# Mutating an antibody Fv against cytochrome b-c1 complex subunit 6

The target is cytochrome b-c1 complex subunit 6: MADEEPVDPKKHMEDVCKAKCTREWRAYEDCVFRVRKDDTGNKHCTGQYFDYWHCVDKCVAPKLFTKLK

The starting Fv, with heavy (HC) and light (LC) chains each numbered sequentially: VH: QVQLQQSGAELVKPGASVKLSCKASGYTFTTYFINWVRQRPEQGLEWIGWIEPEAGRTQYNEKFKGKATLTTDTSSSTAYMQLSRLTSEDSAVYFCARSYGAEYLDYWGQGTLVTVSA VL: DIVMTQSPATLSVTPGDRVSLSCRASQSASFFLHWYQQKSHESPRLLIKYIDIRVSGIPSRFSGSGSGSDFTLSINSVEPEDVGVYYCQNIHGMLLTFGAGTKLELK

Structure prediction before any mutation:
């Protein structure tokens, strides 16, 4: 059993997991760049946004459950 | 015409909670995030957090976790921020502002003054 | 945690001056860098998004430049109505951060 005690374990795990979702972040960033000049509000990066958070959430959830054991 | 209309000034005692509102009009409420920003007297802007009205996802500045809680009511196009355990350090003007995604703040409300005094 | 450093803290100018306001990020900001103006007793107003894209209605005397971690807001001929505080803002990890601001005032 590991006795690591980060000051904020959820925040630490999110930071680790964000770094593992680089492909999804680049896809979001690329989309934002493509639509950055739009002033109509009709172009958006909603799909890429959800893909990024899905990646982060899937990474975080198992790590929190491991800490609870 | 995009508008963010904020609730009126609050005078509250230390230890109390307050719930501020931000009513949006002139655009499709669910397609933009609502951000909250604090400005203490003679100070700069501090980002508090954003909420995505469609799914309810929030992100907070670490400084405000446990202090601020963001919610929305999509049927009334209104965003809310509850501030808890108020102290004199929380006396400030609080702005709401919309963003396209977690990016720039294109329209701002007029601000709500919160004064925490014994 | 990204830190946005603005300099100078205060800039005293004469109408017609060309001025530059500096914003430096502690890490690369990519193109997620925006500028706001706040006049006394008003809400902030978005001036420039994504480094150099002026929003509709903003006078052409305002321009933005920079890349990576070093950014500049330029006013090529200051007008008296430009008095106020200017903030840069970055997005990092879906979190927003403002600089401390540069106060622009008349001599």

All structures and binding outcomes here are computed predictions, untested by experiment.

## Step 1: LC I53V + G93L

Problem: LC I53 in CDR-L2 rests against target R36 and K37, and the LC G93 backbone in CDR-L3 hydrogen-bonds to target K18. What do valine and leucine do here?

Solution: They are predicted to impair binding severely. No reliable pose emerges, though shortening LC I53 may weaken its packing.

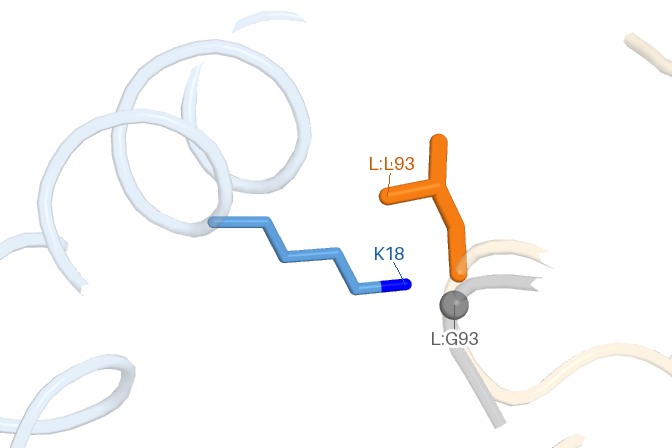
LC G93L beside target K18, with the old residue gray, the new one orange and the target blue. Each close-up shows one of several predicted models, with close polar atoms joined by dashes; the text follows the consensus of the predictions, so the two can differ.

## Step 2: HC Y100H + LC K49E + LC G93R

Problem: HC Y100 in CDR-H3 touches target H44 and C45, framework LC K49 bonds to the target backbone at R36 and D38, and LC G93 bonds to target K18. Do histidine and new charges suit these sites?

Solution: The predicted loss is large. The pose is uncertain, but arginine might repel target K18.

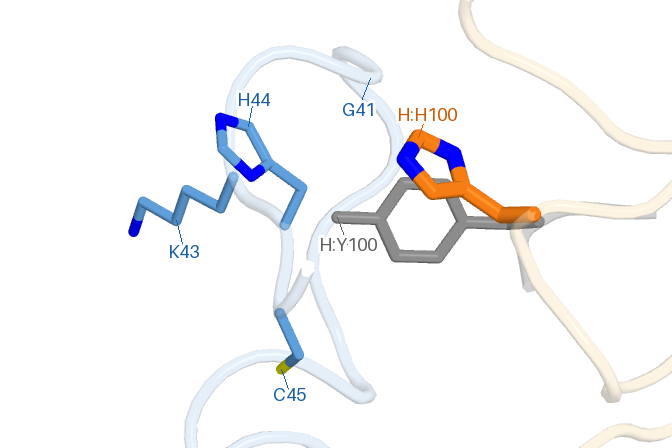
HC Y100H near target H44 and C45.

## Step 3: LC F31I + M94Y

Problem: LC F31 in CDR-L1 covers target E29, V32 and F33, while LC M94 in CDR-L3 sits among target W25, Y28, Y49, Y52 and W53. What if one loses a ring and the other gains one?

Solution: This is predicted to impair binding greatly, leaving no dependable pose. Burying tyrosine's hydroxyl may be costly, as may losing the other ring.

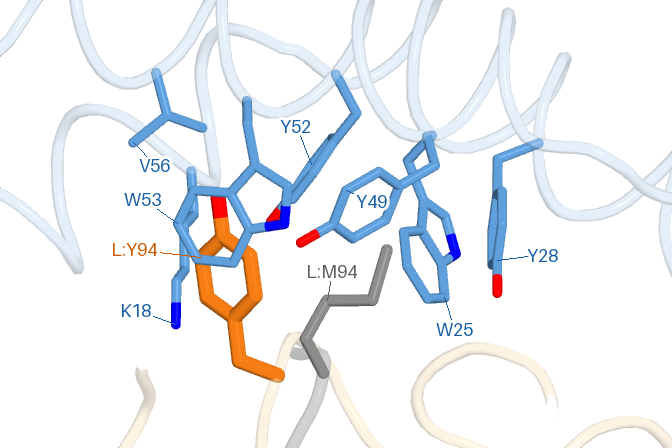
LC M94Y among target W25, Y28, Y49, Y52 and W53.

## Step 4: HC E103S + LC G93L

Problem: HC E103 in CDR-H3 hydrogen-bonds to target Y28 and touches V32; LC G93 bonds to target K18. How do serine and leucine fare?

Solution: Predicted binding is about unchanged, and the baseline stays. Serine loses its grip, while leucine keeps the backbone bond and reaches target W25, so the effects may cancel.

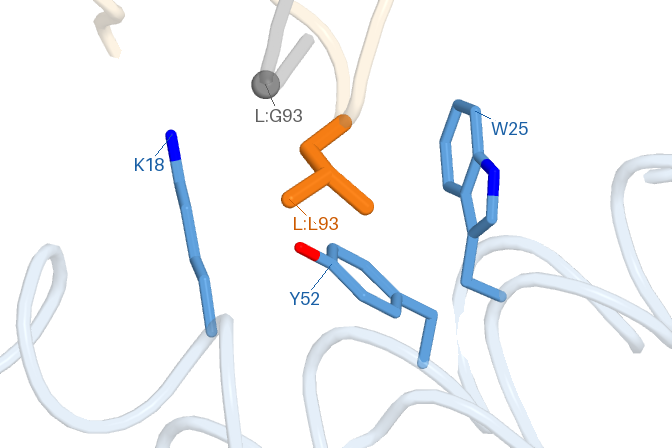
LC G93L with target K18, W25 and Y52.

## Step 5: HC F33L + LC K49N

Problem: HC F33 in CDR-H1 leans on target Y49, and LC K49 bonds to the target backbone at R36 and D38. What do smaller residues bring?

Solution: They bring a large predicted loss. With no trustworthy pose, insufficient reach is only a possible cause.

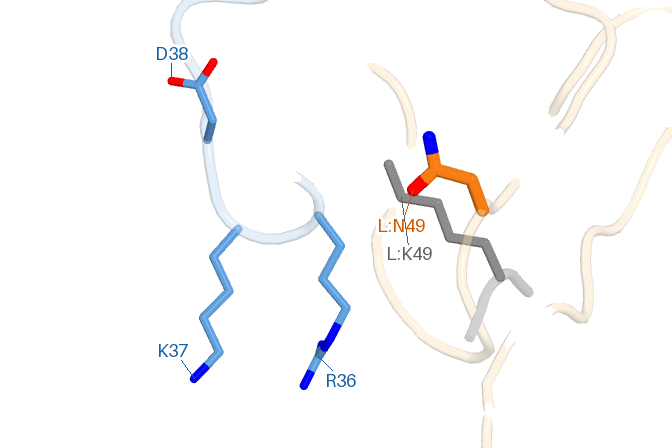
LC K49N near target R36, K37 and D38.

## Step 6: HC Y104R + LC Y50F + LC G93Y

Problem: HC Y104 grazes target D38, LC Y50 in CDR-L2 lies against target V32 and R36, and LC G93 bonds to target K18. What follows from mutating them together?

Solution: Predicted binding holds roughly level, so the baseline remains. Arginine still grazes D38, and phenylalanine keeps the packing, suggesting the hydroxyl is dispensable. LC Y93 trades the backbone bond for contact with target W25.

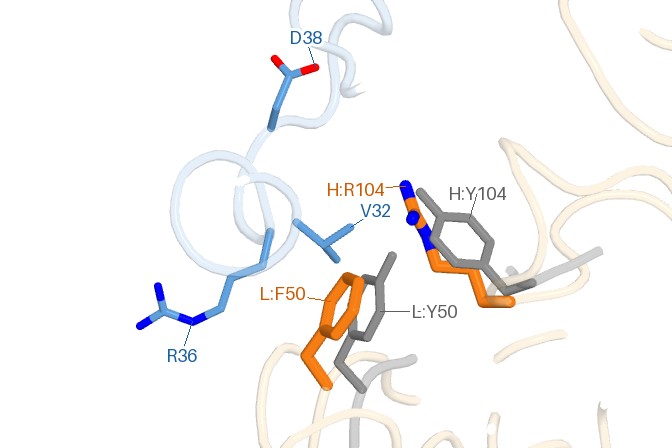
LC Y50F and HC Y104R with target V32, R36 and D38.

## Step 7: HC E103P + LC Y50L + LC I53S

Problem: HC E103 bonds to target Y28, while LC Y50 and I53 together cover target V32, R36 and K37. How do proline, leucine and serine compare?

Solution: A steep loss is predicted, without a settled pose. Proline may distort CDR-H3, and the smaller LC residues may uncover target R36.

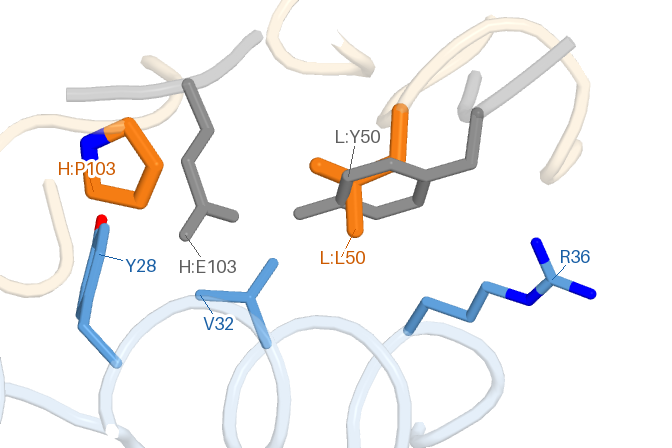
LC Y50L and HC E103P with target Y28, V32 and R36.

## Step 8: LC G93L + M94F

Problem: LC G93 bonds to target K18, and LC M94 occupies the target's aromatic pocket. What happens with leucine and phenylalanine?

Solution: The pair is predicted to improve binding and enters the baseline. Leucine keeps the bond and adds target W25; phenylalanine meets the same aromatics as methionine. A rigid nonpolar ring plausibly fills the pocket better, although neither mutation is tested alone.

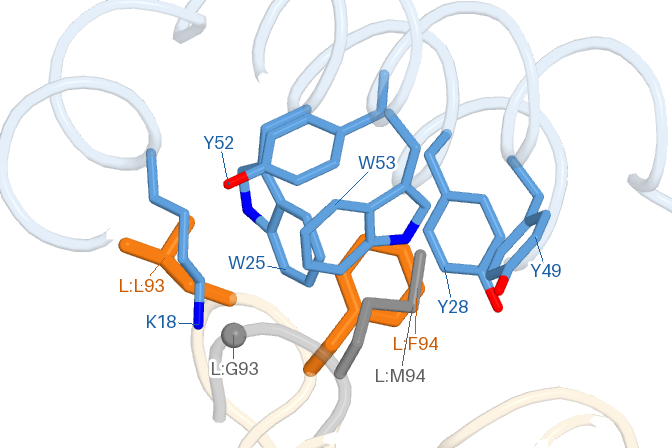
LC G93L + M94F with target K18, W25, Y28, Y49, Y52 and W53.

## Step 9: HC T58D + HC A102G + LC H92Y

Problem: HC T58 in CDR-H2 has no lasting contact, HC A102 brushes target Y28, and LC H92 skims target W25. Does changing these peripheral residues matter?

Solution: The result is a predicted gain, and all three are carried forward. Aspartate forms a salt bridge and a backbone hydrogen bond with target K11, tyrosine settles against W25, and glycine makes no stable contact. Charge pairing and aromatic packing probably outweigh the hydrogen bonds lost to target E29 and R36.

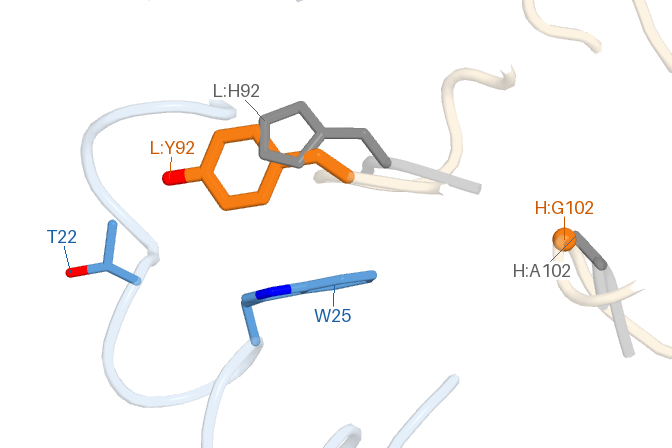
LC H92Y and HC A102G with target T22 and W25.

## Step 10: HC Y100T + LC L93Y

Problem: HC Y100 rests on target H44, while LC L93 bonds to target K18 and touches K18, W25 and Y52. What if the first shrinks and the second grows?

Solution: This is predicted to impair binding. Threonine misses H44, tyrosine gives up K18, and HC E52 and LC Y92 lose contacts too, all likely contributors.

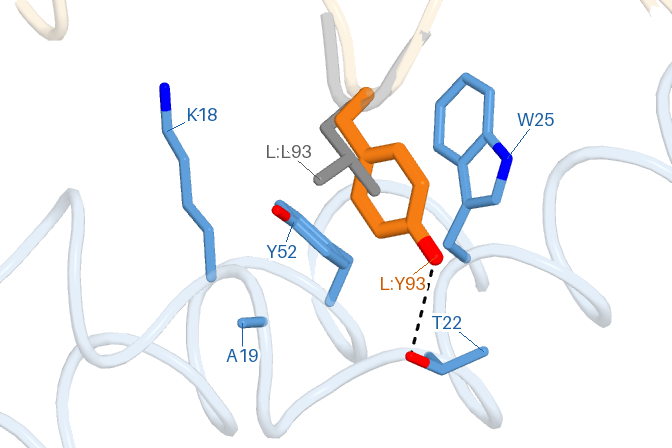
LC L93Y near target K18, W25 and Y52.

## Step 11: LC F32Y + L93I

Problem: LC F32 in CDR-L1 spans target W25, Y28, E29 and V32, and LC L93 meets target K18, W25 and Y52. How do close chemical relatives perform?

Solution: They give a predicted loss. Tyrosine drops target Y28, isoleucine drops K18, and LC Y92 leaves target W25, suggesting that exact shape matters here.

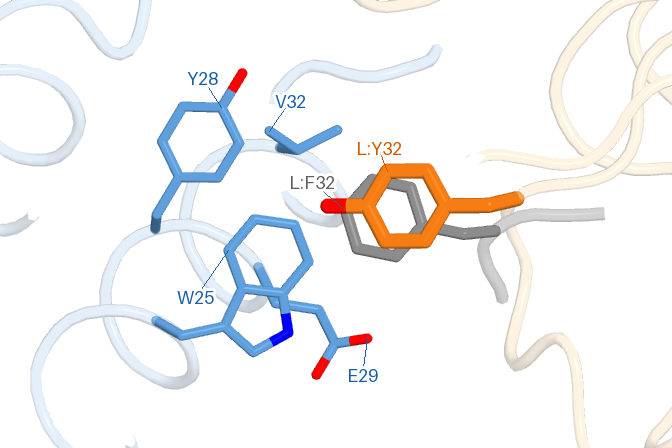
LC F32Y with target W25, Y28, E29 and V32.

## Step 12: HC Y100N + LC F32H

Problem: HC Y100 contacts target H44, and LC F32 lies along the target helix from W25 to V32. What is the effect of more polar residues?

Solution: They are predicted to impair binding. Asparagine loses H44, and histidine hydrogen-bonds to target E29 but releases Y28 and V32. The new bond apparently cannot repay the lost packing.

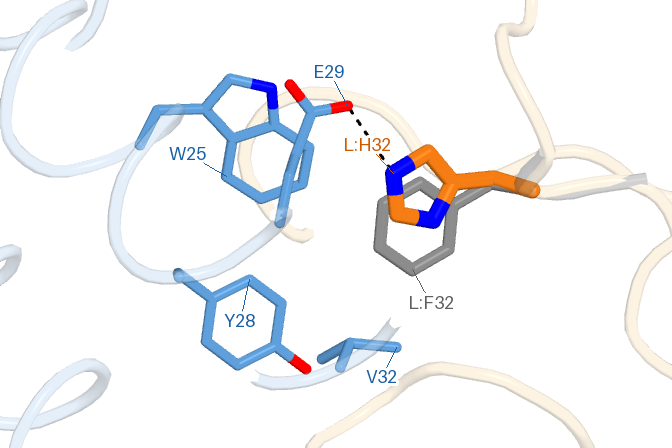
LC F32H with target W25, Y28, E29 and V32.

## Step 13: HC G102Y + LC F32L + LC F94V

Problem: HC G102 has no stable contact, LC F32 covers the target helix, and LC F94 fills the aromatic pocket. What if aromatic bulk moves to CDR-H3?

Solution: A loss is predicted. Tyrosine reaches target W25, Y28 and Y49, but leucine loses Y28 and V32, and valine loses Y28 and Y49. The added ring seems an incomplete substitute for those removed.

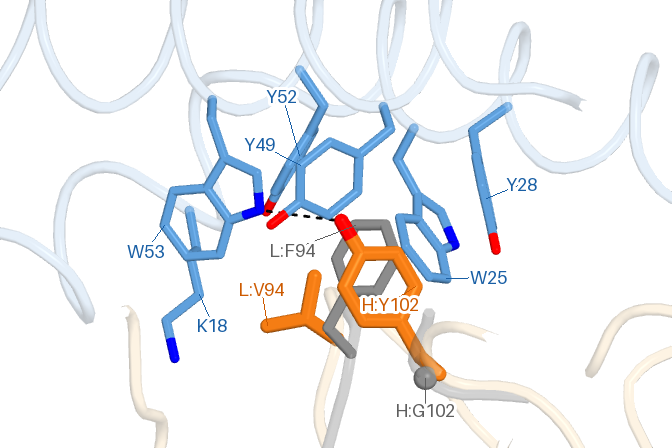
LC F94V and HC G102Y with target W25, Y28, Y49, Y52 and W53.

## Step 14: HC D58S + LC F31Y + LC L93I

Problem: HC D58 pairs with target K11, LC F31 covers target E29, V32 and F33, and LC L93 meets target K18, W25 and Y52. Where do these mutations lead?

Solution: They lead to a predicted loss. Serine keeps the backbone bond without the salt bridge, tyrosine retains only target F33, and isoleucine loses Y52. Any of these could be responsible.

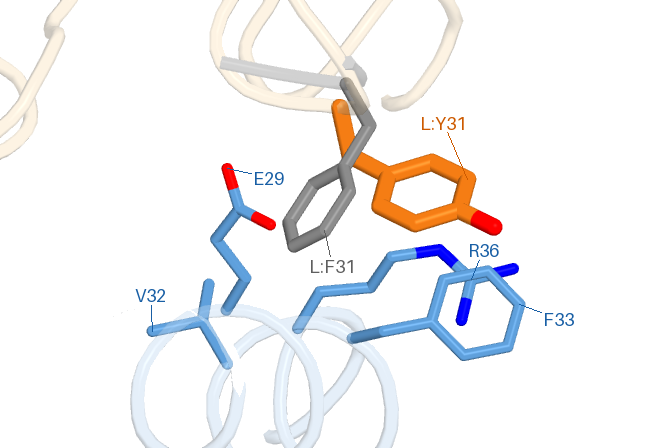
LC F31Y beside target E29, V32, F33 and R36.

## Step 15: LC L93K + F94L

Problem: LC L93 bonds to target K18, next to LC F94 in the aromatic pocket. How does the target receive lysine and leucine?

Solution: The pair is predicted to impair binding sharply. The Fv shifts, leucine loses target W25 and Y28, and lysine loses the backbone bond. An underfilled pocket and a positive charge beside target K18 are plausible causes.

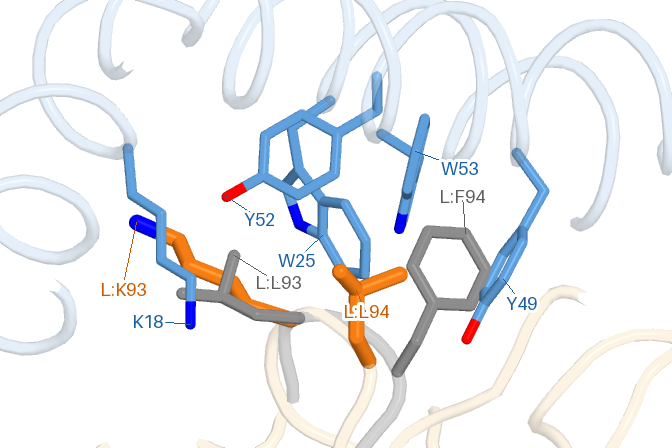
LC L93K + F94L with target K18, W25, Y49, Y52 and W53.

## Step 16: HC G102E + LC L93K + LC F94H

Problem: HC G102 lacks a steady partner, while LC L93 and F94 engage target K18 and the aromatic pocket. What do glutamate, lysine and histidine change?

Solution: The predicted loss is large. No reliable pose is available to explain it, but polar groups probably suit this hydrophobic patch poorly.

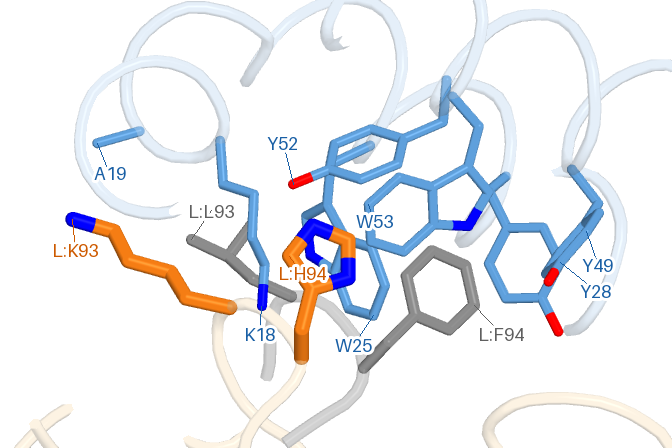
LC L93K + F94H near target K18, W25, Y28, Y49, Y52 and W53.

## What this target wants

The best design comes from step 9, carries HC T58D + A102G and LC H92Y + G93L + M94F, and is predicted to bind far better than the start: VH: QVQLQQSGAELVKPGASVKLSCKASGYTFTTYFINWVRQRPEQGLEWIGWIEPEAGRDQYNEKFKGKATLTTDTSSSTAYMQLSRLTSEDSAVYFCARSYGGEYLDYWGQGTLVTVSA VL: DIVMTQSPATLSVTPGDRVSLSCRASQSASFFLHWYQQKSHESPRLLIKYIDIRVSGIPSRFSGSGSGSDFTLSINSVEPEDVGVYYCQNIYLFLLTFGAGTKLELK

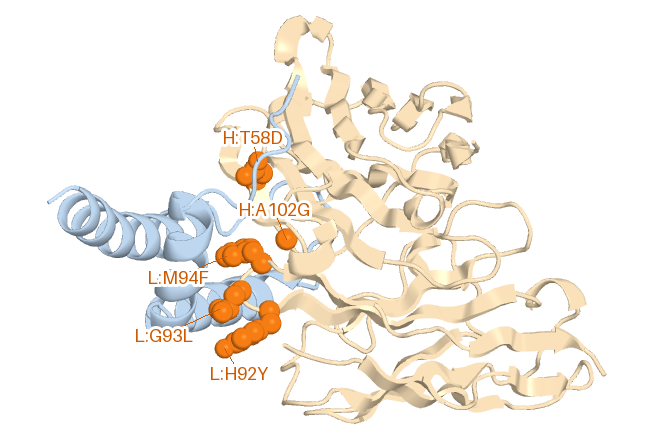
The final complex, with the target pale blue, the binder pale orange and mutated side chains as orange spheres.

The predictions favor a hydrophobic CDR-L3: phenylalanine at LC 94 among target W25, Y28, Y49, Y52 and W53, leucine at LC 93 with its backbone bonded to target K18, and tyrosine at LC 92 against target W25. They also favor keeping rings at LC 31, 32 and 50 and at HC 33, 50 and 100, plus isoleucine at LC 53.

Around this core, the modelled interface uses polar partners: HC D58 with target K11, HC R57 with target E14 and D57, HC E52 with target Y49, and HC E103 with target Y28.

The predictions disfavor positive charge at LC 93, smaller or more polar residues at LC 32, LC 94 and HC 100, and shortening LC K49 or I53. Because every step combines mutations, these single-position preferences remain inferences.